# Designing a nanobody against an OmpA/MotB domain protein

The target is an OmpA/MotB domain protein from Thiorhodococcus, possibly one domain of a longer chain. The binder is a 126-residue nanobody, numbered sequentially rather than by an antibody scheme.

Target sequence: MRKTSVRFALAMGFVSAFTLAGCSSVPKNSPPPPAPVPTFTLEGVNFANDSDRLSASADSTLTQAADALKQMPEQPYEVAGYTDSNASDAYNQDLSERRAMRVRSRLIDLGVPGSQLTAKGYGESQPVADNATASGRAANRRVEIRPF

Starting binder: DVQLVESGGGLVQAGGSLRLSCAASGFTFSNYDMYWGRQAPGKGREWVSGIRSSDDSTAYASSVKGRFTISRDNAKNTLYLQMNNLKPEDTALYYCVKEVPRIRVSPGLTLIYYYWGQGTQVTVSS

Backbone model:
Amino acid sequence: MRKTSVRFALAMGFVSAFTLAGCSSVPKNSPPPPAPVPTFTLEGVNFANDSDRLSASADSTLTQAADALKQMPEQPYEVAGYTDSNASDAYNQDLSERRAMRVRSRLIDLGVPGSQLTAKGYGESQPVADNATASGRAANRRVEIRPF
Amino acid sequence: DVQLVESGGGLVQAGGSLRLSCAASGFTFSNYDMYWGRQAPGKGREWVSGIRSSDDSTAYASSVKGRFTISRDNAKNTLYLQMNNLKPEDTALYYCVKEVPRIRVSPGLTLIYYYWGQGTQVTVSS
């Protein structure tokens, strides 16, 4: 989360180091171990209720995500926006789209090529927590920066 | 146990077409995002195309966009790759790839692991 801990290159580079270029001795008949690919999530604390405005804590996650994405230029990513269930489907679709576009714009400002990124709103679909509770609604108000 | 079995590879002239299939078993196919990857001789693995389980939306590597089409048939547990206008640089071992359930590492960070099949060889002659 902090800039020193956003050395995603450590996690992805650490995982990539397991596959070190030109040094693999993996047997012919087995596939090489796949490197994991990260997904980053801006959770409810990163947005005010019914807002697309990003908090300062979002910048730490976005910097980490941008660093990782720049190291994987051939891996397309989707910026997927979500809401809680408190408003109409149409309102939630629009809000989630705006959140996704705001996050995509920030990643581009941080150096991610726009061609690597799409943005899509999913409204209130695919909740990750109980919409009946305030904490669940906060968790559902999220943006996922995920590999396609 | 998860199994991904690719088929449909072969030798084809440049400009030709092939359709790859991947028979999946050992998991609920419709619940998972699926992908095609490839590895050309002497090169690393390359992401080729993906298809979402949630809405069948698709994405492609720039080198294949407009020529390749990924699709899935959830009733048959089968993933497809239609490859048109093949070029010699498309010569590779093509893999069916399955997303593994995500593992949360820390707040805001999740790692995605993949299972790769055994692959099917595509060779494009000039």
């Amino acid at each position: 989360m902090r800039k020193t801990s956003v050395r995603f290159a450590l996690a992805m580079g650490f995982v990539s180091a397991f596959t070190l270029a030109g040094c693999s001795s993996v047997p012919k008949n087995s596939p090489p171990p796949p490197a994991p690919v990260p997904t980053f999530t801006l959770e409810g604390v990163n947005f005010a209720n019914d807002s697309d405005r990003l908090s300062a804590s979002a910048d730490s996650t976005l910097t980490q995500a941008a660093d990782a994405l720049k190291q994987m230029p051939e891996q397309p990513y989707e910026v997927a926006g979500y809401t809680d269930s408190n408003a109409s489907d149409a309102y939630n679709q629009d809000l989630s789209e705006r959140r996704a576009m705001r996050v995509r714009s920030r990643l581009i400002d941080l150096g991610v090529p726009g061609s690597q990124l799409t943005a899509k709103g999913y409204g209130e679909s695919q909740p990750v927590a109980d919409n009946a509770t305030a904490s669940g609604r906060a968790a559902n108000r999220r943006v996922e920066i995920r590999p396609f | 146990d998860v199994q991904l079995v690719e088929s449909g590879g072969g030798l084809v002239q440049a400009g030709g077409s092939l359709r790859l299939s991947c028979a999946a078993s050992g998991f609920t196919f419709s619940n998972y995002d699926m992908y095609w990857g490839r590895q050309a001789p002497g090169k690393g693995r390359e992401w080729v195309s993906g298809i979402r389980s949630s809405d069948d939306s698709t994405a492609y590597a720039s080198s294949v966009k407009g020529r390749f089409t990924i699709s899935r048939d959830n009733a048959k547990n089968t993933l497809y790759l239609q490859m048109n206008n093949l070029k010699p640089e498309d010569t590779a071992l093509y893999y069916c790839v399955k997303e593994v359930p995500r593992i949360r590492v820390s707040p805001g960070l999740t790692l995605i692991y993949y299972y790769w099949g055994q692959g099917t060889q595509v060779t494009v002659s000039s």

The site has two parts. The binder's CDR3 loop runs along a target strand from Val37 to Thr41, while its CDR2 loop and nearby framework meet the surface around target Glu78, Lys120 and Phe148. All structures and binding changes here are computed predictions, not measurements.

## Trial 1: Gly50 to Ile

The predicted affinity with Gly50 to Ile trails that of the starting design. Gly50, in CDR2, only grazes target Phe148. A branched side chain may crowd that ring, but the variant has no reliable pose to confirm this.

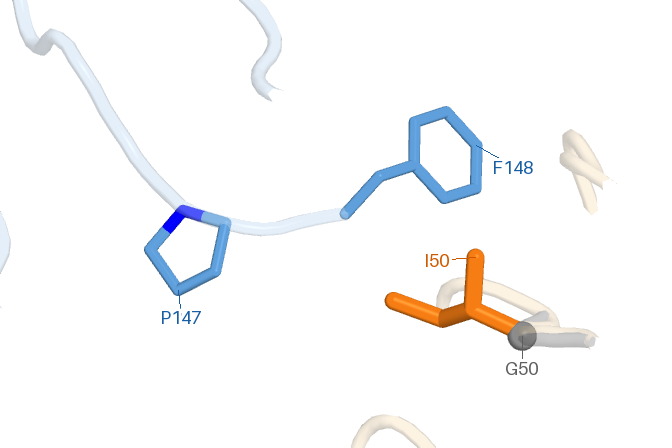
Gly50 to Ile, laid onto the earlier pose near Pro147 and Phe148, with the old residue gray, the new orange and the target's blue. In every panel, a dashed line is a polar contact in that particular model; the discussion ignores those that don't recur across predictions.

## Trial 2: Tyr35 to Asn, Gly50 to Ala

Provided Tyr35 to Asn and Gly50 to Ala are present, the binder's hold is predicted to loosen. Tyr35, in CDR1, rests against target Phe148. The pair removes an aromatic partner and adds a methyl group nearby. Either could matter, and the resulting pose is uncertain.

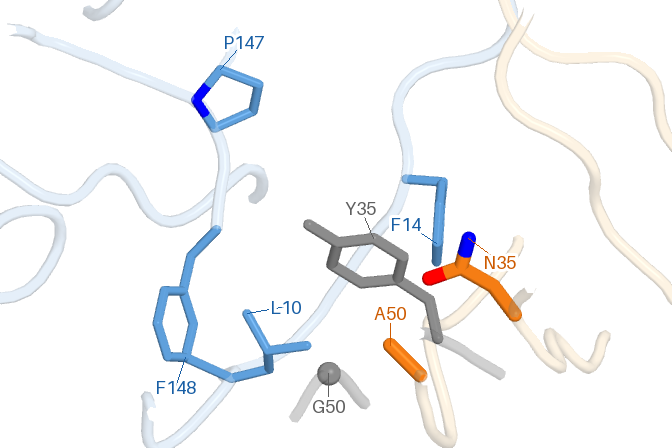
Tyr35 to Asn and Gly50 to Ala, with target Pro147 and Phe148.

## Trial 3: Arg52 to Asp, Ser54 to Tyr

The model's output for Arg52 to Asp with Ser54 to Tyr is greatly impaired binding. In CDR2, Ser54 only brushes target Gln126, whereas Arg52 forms a salt bridge with target Glu78, hydrogen-bonds to the Pro147 backbone and lies against Phe148. Asp could repel Glu78, though no dependable pose emerges and the edits are not separated.

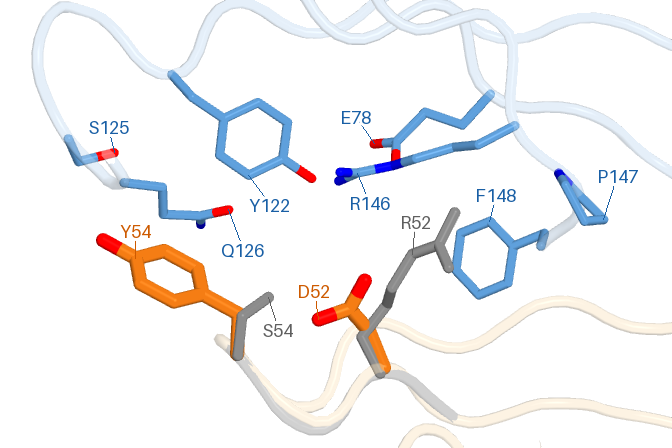
Arg52 to Asp and Ser54 to Tyr, laid onto the earlier pose near target Glu78, Gln126 and Phe148.

## Trial 4: Gly108 to Ser, Leu111 to Gly

For Gly108 to Ser with Leu111 to Gly, the predicted binding outlook is negative. In CDR3, Gly108 makes a backbone hydrogen bond with target Thr41, and Leu111 covers target Pro36 and Pro38. Losing that nonpolar cover is a plausible cost, but the pair is tested together and its pose is unresolved.

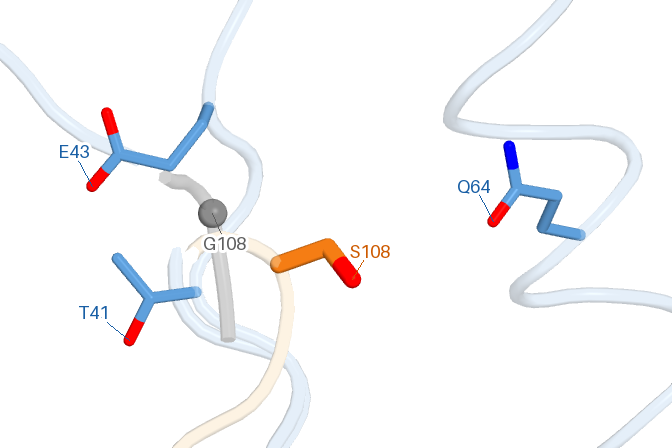
Gly108 to Ser, with target Thr41, Glu43 and Gln64.

## Trial 5: Gly108 to Val, Leu109 to Ala

Judged against the best design so far, the variant with Gly108 to Val and Leu109 to Ala has about the same predicted hold. Val108 keeps the backbone bond to target Thr41 and reaches Thr61, while Ala109 still touches target Phe40. The pose shifts, bringing binder Ile112 against target Thr39. Gains may offset the smaller side chain at 109. Neither edit is kept.

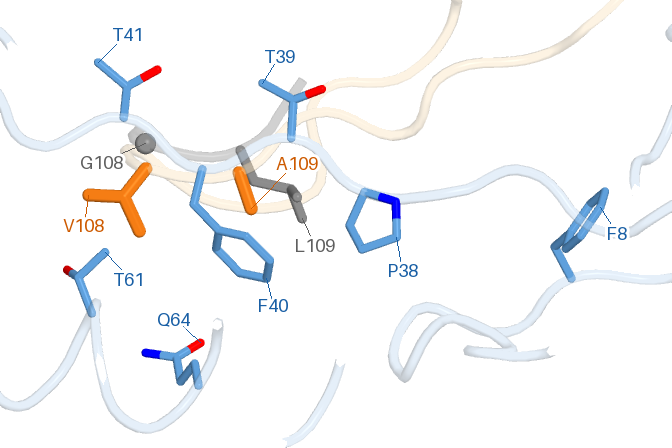
Gly108 to Val and Leu109 to Ala, with target Phe40, Thr41 and Thr61.

## Trial 6: Gly50 to Arg, Arg102 to Tyr

When Gly50 to Arg and Arg102 to Tyr are introduced, the modelled complex is weaker. Arg102, in CDR3, forms a salt bridge with target Glu144 that neutral Tyr cannot make, and Arg50 adds bulk near target Phe148. The pose is unreliable, and either edit could be responsible.

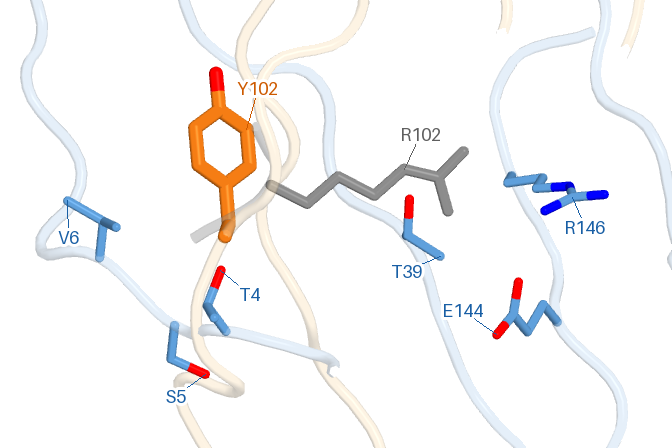
Arg102 to Tyr, with target Thr39, Glu144 and Arg146.

## Trial 7: Gly50 to Ser, Tyr114 to His

The computed affinity with Gly50 to Ser and Tyr114 to His falls below that of the best design so far, still the starting one. Tyr114, in CDR3, leans on target Val37. His offers a smaller, more polar ring, but no clear pose emerges, and the accompanying edit near target Phe148 could equally explain the drop.

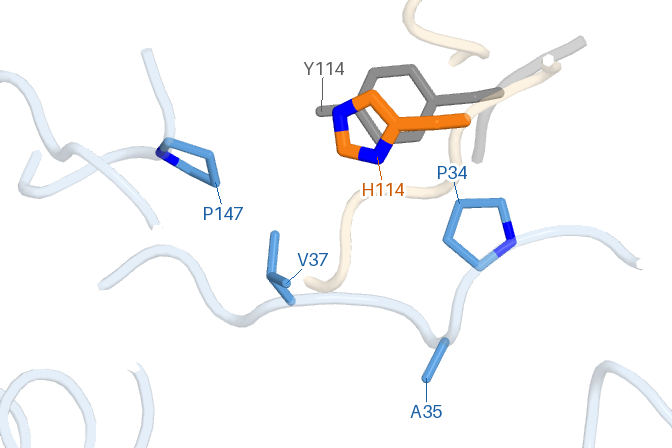
Tyr114 to His, with target Pro34, Val37 and Pro147.

## Trial 8: Thr110 to Ser

With Thr110 to Ser in place, the binder's hold is expected to tighten. Both residues make the same backbone hydrogen bond from CDR3 to target Thr39, so the contacts do not explain why removing a methyl group helps. Ser110 is carried forward.

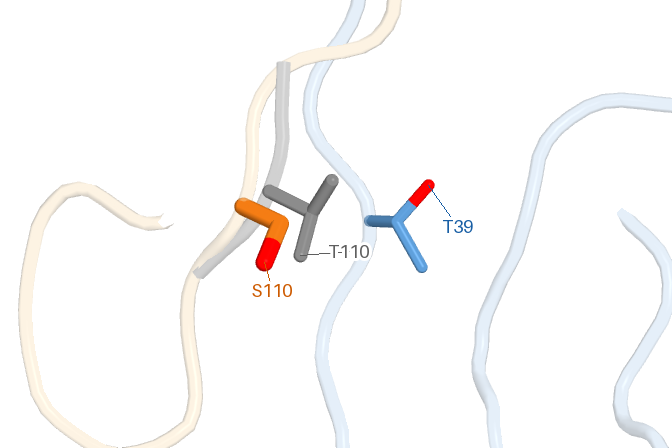
Thr110 to Ser, with target Thr39.

## Trial 9: Ser54 to Ile

For Ser54 to Ile, the model returns improved binding. Where Ser only brushes target Gln126, Ile settles against both Gln126 and Tyr122, and binder Arg102 also comes to touch target Thr39. The larger nonpolar side chain probably covers surface that Ser leaves exposed. Ile54 joins Ser110 in the best design so far.

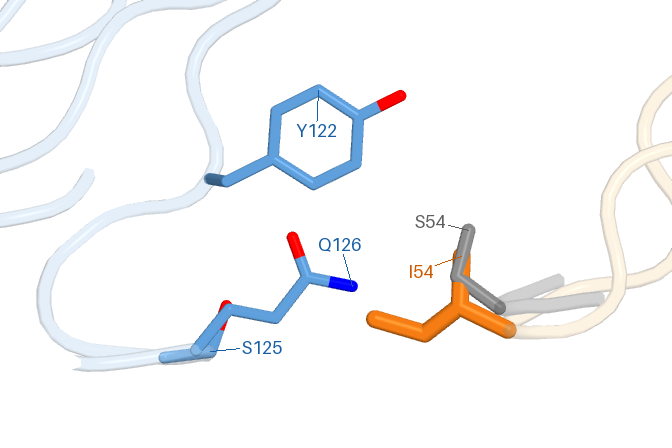
Ser54 to Ile, with target Tyr122, Ser125 and Gln126.

## Trial 10: Tyr114 to Ile

The predicted outlook for Tyr114 to Ile is strongly negative. Ile might seem a natural replacement against the nonpolar target Val37, yet the variant has no trustworthy pose. Its branched shape may fit poorly, although the contacts cannot establish that.

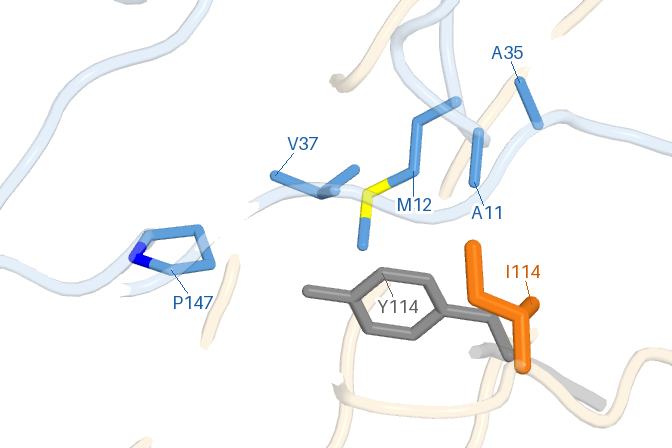
Tyr114 to Ile, laid onto the earlier pose near target Ala35, Val37 and Pro147.

## Trial 11: Arg52 to Ser

Compared with the best design so far, the Arg52 to Ser variant has a far looser predicted hold. Ser has neither the charge to pair with target Glu78 nor the length to lie along Phe148, and the pose becomes uncertain. This single edit suggests that Arg52 is an anchor, despite the like charge of target Arg146 nearby.

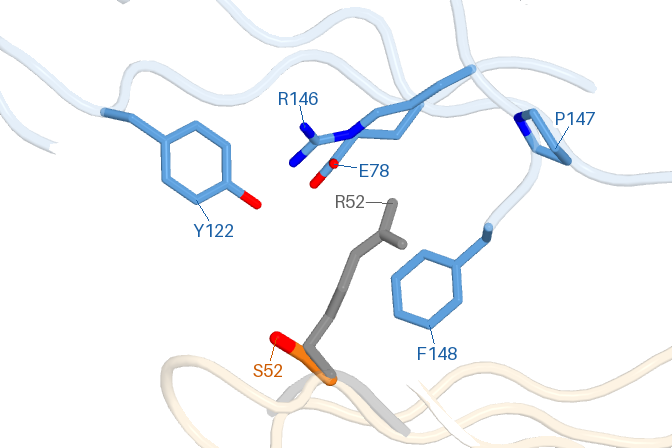
Arg52 to Ser, laid onto the earlier pose near target Glu78, Arg146 and Phe148.

## Trial 12: Ile54 to Asp

Once Ile54 to Asp is introduced, the computed complex is much weaker and has no reliable pose. A short, charged side chain is probably a poor substitute against target Tyr122 and Gln126, since burying a carboxylate strips away its water.

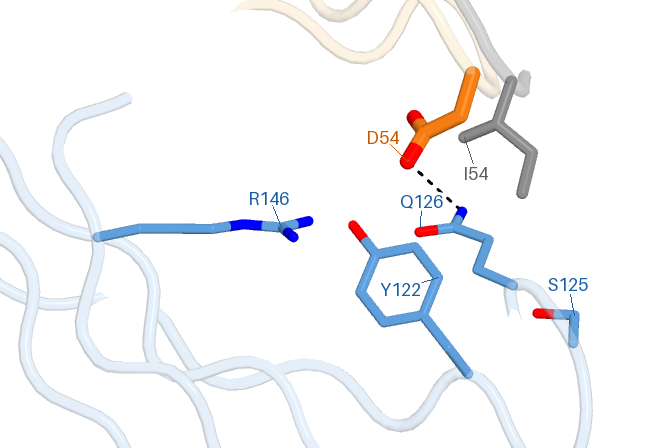
Ile54 to Asp, with target Tyr122, Gln126 and Arg146.

## Trial 13: Ser110 to Thr

The predicted affinity with Ser110 to Thr trails that of the best design so far. The backbone bond to target Thr39 survives, but binder Arg102 and Ile112 lose contact with that residue. Binder Arg45 gains a hydrogen bond to the target Pro32 backbone, and Leu109 reaches target Pro38. The restored methyl group may seat CDR3 less favorably, consistent with trial 8.

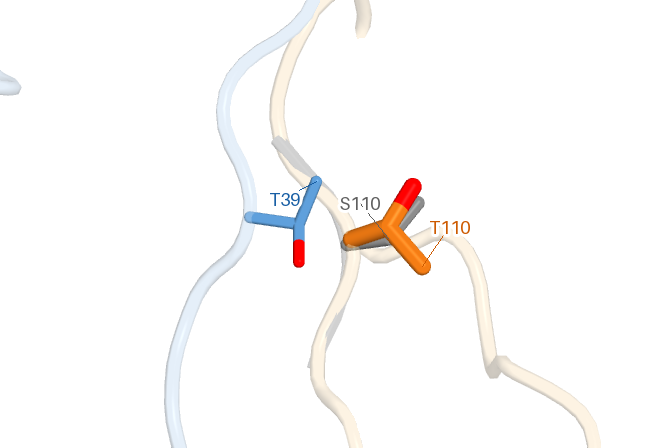
Ser110 to Thr, with target Thr39.

## Trial 14: Tyr114 to Asn

Provided Tyr114 to Asn is present, the binder's grip is expected to stay about the same. Asn only skims target Pro34 and Val37, while binder Ile54 loses target Tyr122 and Ile112 loses target Thr39. The ring thus appears dispensable, and the contacts leave unexplained why Asn is tolerated when Ile is not. Tyr114 stays.

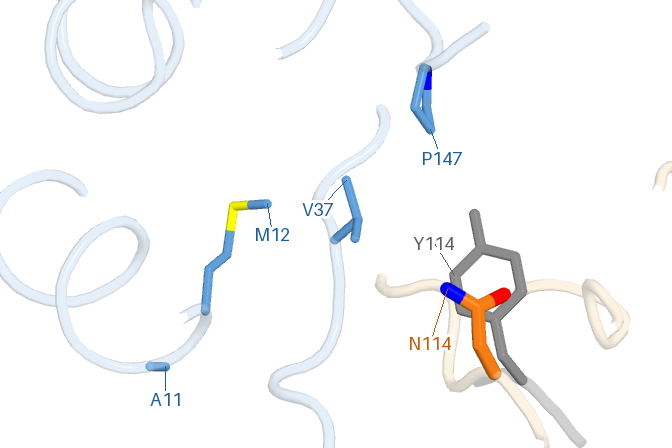
Tyr114 to Asn, with target Val37 and Pro147.

## Trial 15: Ser57 to Arg

The model's output for Ser57 to Arg is impaired binding. Ser57, in CDR2, lightly touches target Lys120 and Phe148. Arg presses against both, forms a salt bridge with Glu78 and hydrogen-bonds to Tyr122. However, it brings positive charge close to Lys120, which loses its salt bridge with binder Asp55, and binder Ile54 leaves Tyr122. These disruptions apparently outweigh the new contacts.

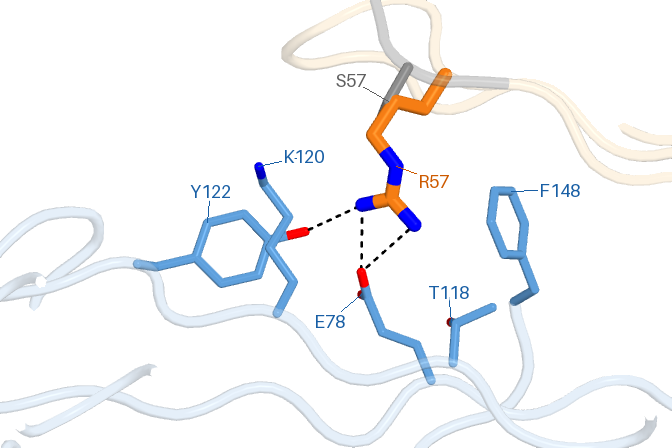
Ser57 to Arg, with target Glu78, Lys120, Tyr122 and Phe148.

## Trial 16: Gly50 to Asn

For Gly50 to Asn, the computed outlook is strongly negative, and the pose is unresolved. Polar Asn and nonpolar Ile each fare worse as single edits, which suggests that there is little room for a side chain beside target Phe148.

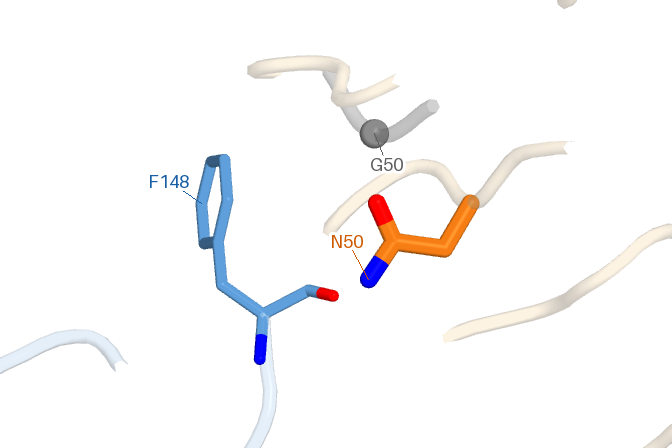
Gly50 to Asn, with target Phe148.

## Trial 17: Ile54 to Asp, Ser110 to Thr

Judged against the best design so far, the variant with Ile54 to Asp and Ser110 to Thr has a much looser predicted hold. It has no dependable pose. Each edit is unfavorable alone, and the charge beside target Tyr122 probably costs more than the methyl group near target Thr39.

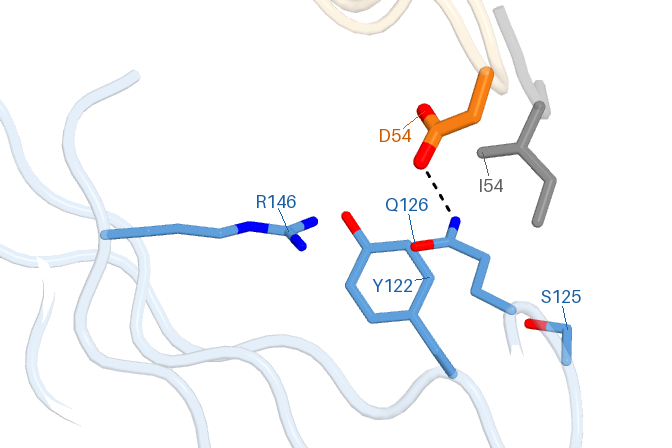
Ile54 to Asp, with target Tyr122, Ser125 and Gln126.

## Trial 18: Ile54 to Tyr, Gly108 to Ser

When Ile54 to Tyr and Gly108 to Ser are introduced, the modelled complex is tighter. Tyr54 keeps the contacts with target Tyr122 and Gln126, and its ring and hydroxyl suit this partly polar patch, adding packing and a hydrogen bond with Ser125. Ser108 retains the backbone bond to target Thr41. Binder Leu109 gains target Pro38, while Arg102 and Ile112 lose target Thr39. Both edits are kept, and neither can be credited alone. Their appearance in trials 3 and 4 shows how an unfavorable pair can contain a usable edit.

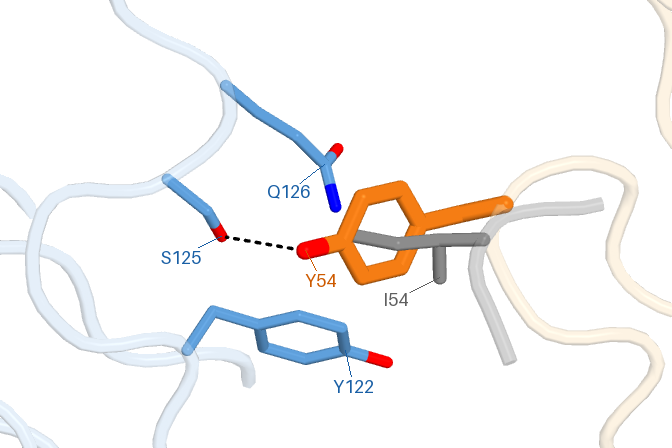
Ile54 to Tyr, with target Tyr122, Ser125 and Gln126.

## The resulting design

The best design overall comes from trial 18. It differs from the start by Ser54 to Tyr, Gly108 to Ser and Thr110 to Ser, and has far better predicted binding with a confidently modelled interface.

Final binder: DVQLVESGGGLVQAGGSLRLSCAASGFTFSNYDMYWGRQAPGKGREWVSGIRSYDDSTAYASSVKGRFTISRDNAKNTLYLQMNNLKPEDTALYYCVKEVPRIRVSPSLSLIYYYWGQGTQVTVSS

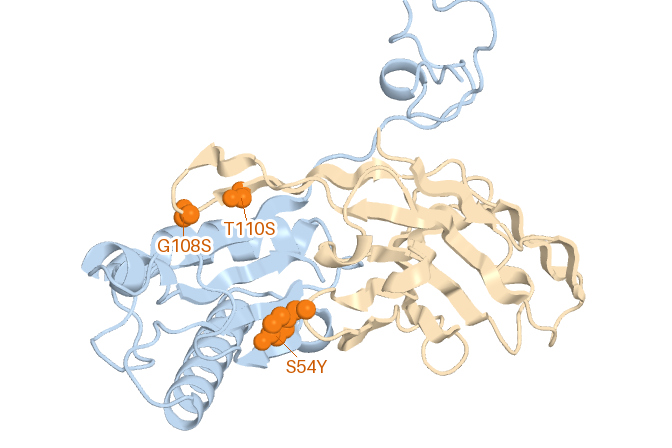
The final complex, with the target pale blue, the binder pale orange and the changed side chains as orange spheres.

## What this target wants from a binder

Around target Phe148, the predictions favor keeping binder Gly50 and Arg52, which pairs with target Glu78. At binder position 54 they favor a large uncharged side chain, Ile or Tyr, against target Tyr122 and Gln126. The binder's Asp55, Arg102 and Arg104 supply salt bridges to target Lys120, Glu144 and Glu43, although none is edited alone.

Along the target strand, the favored design pairs the backbones of binder residues 108, 110 and 112 with Thr41, Thr39 and Val37. Ser is preferred to Thr at 110, and Leu109 and Leu111 cover the neighboring nonpolar surface.

The predictions argue against added bulk at binder position 50, loss of Arg52, Asp at 54, Arg at 57 and Ile at 114.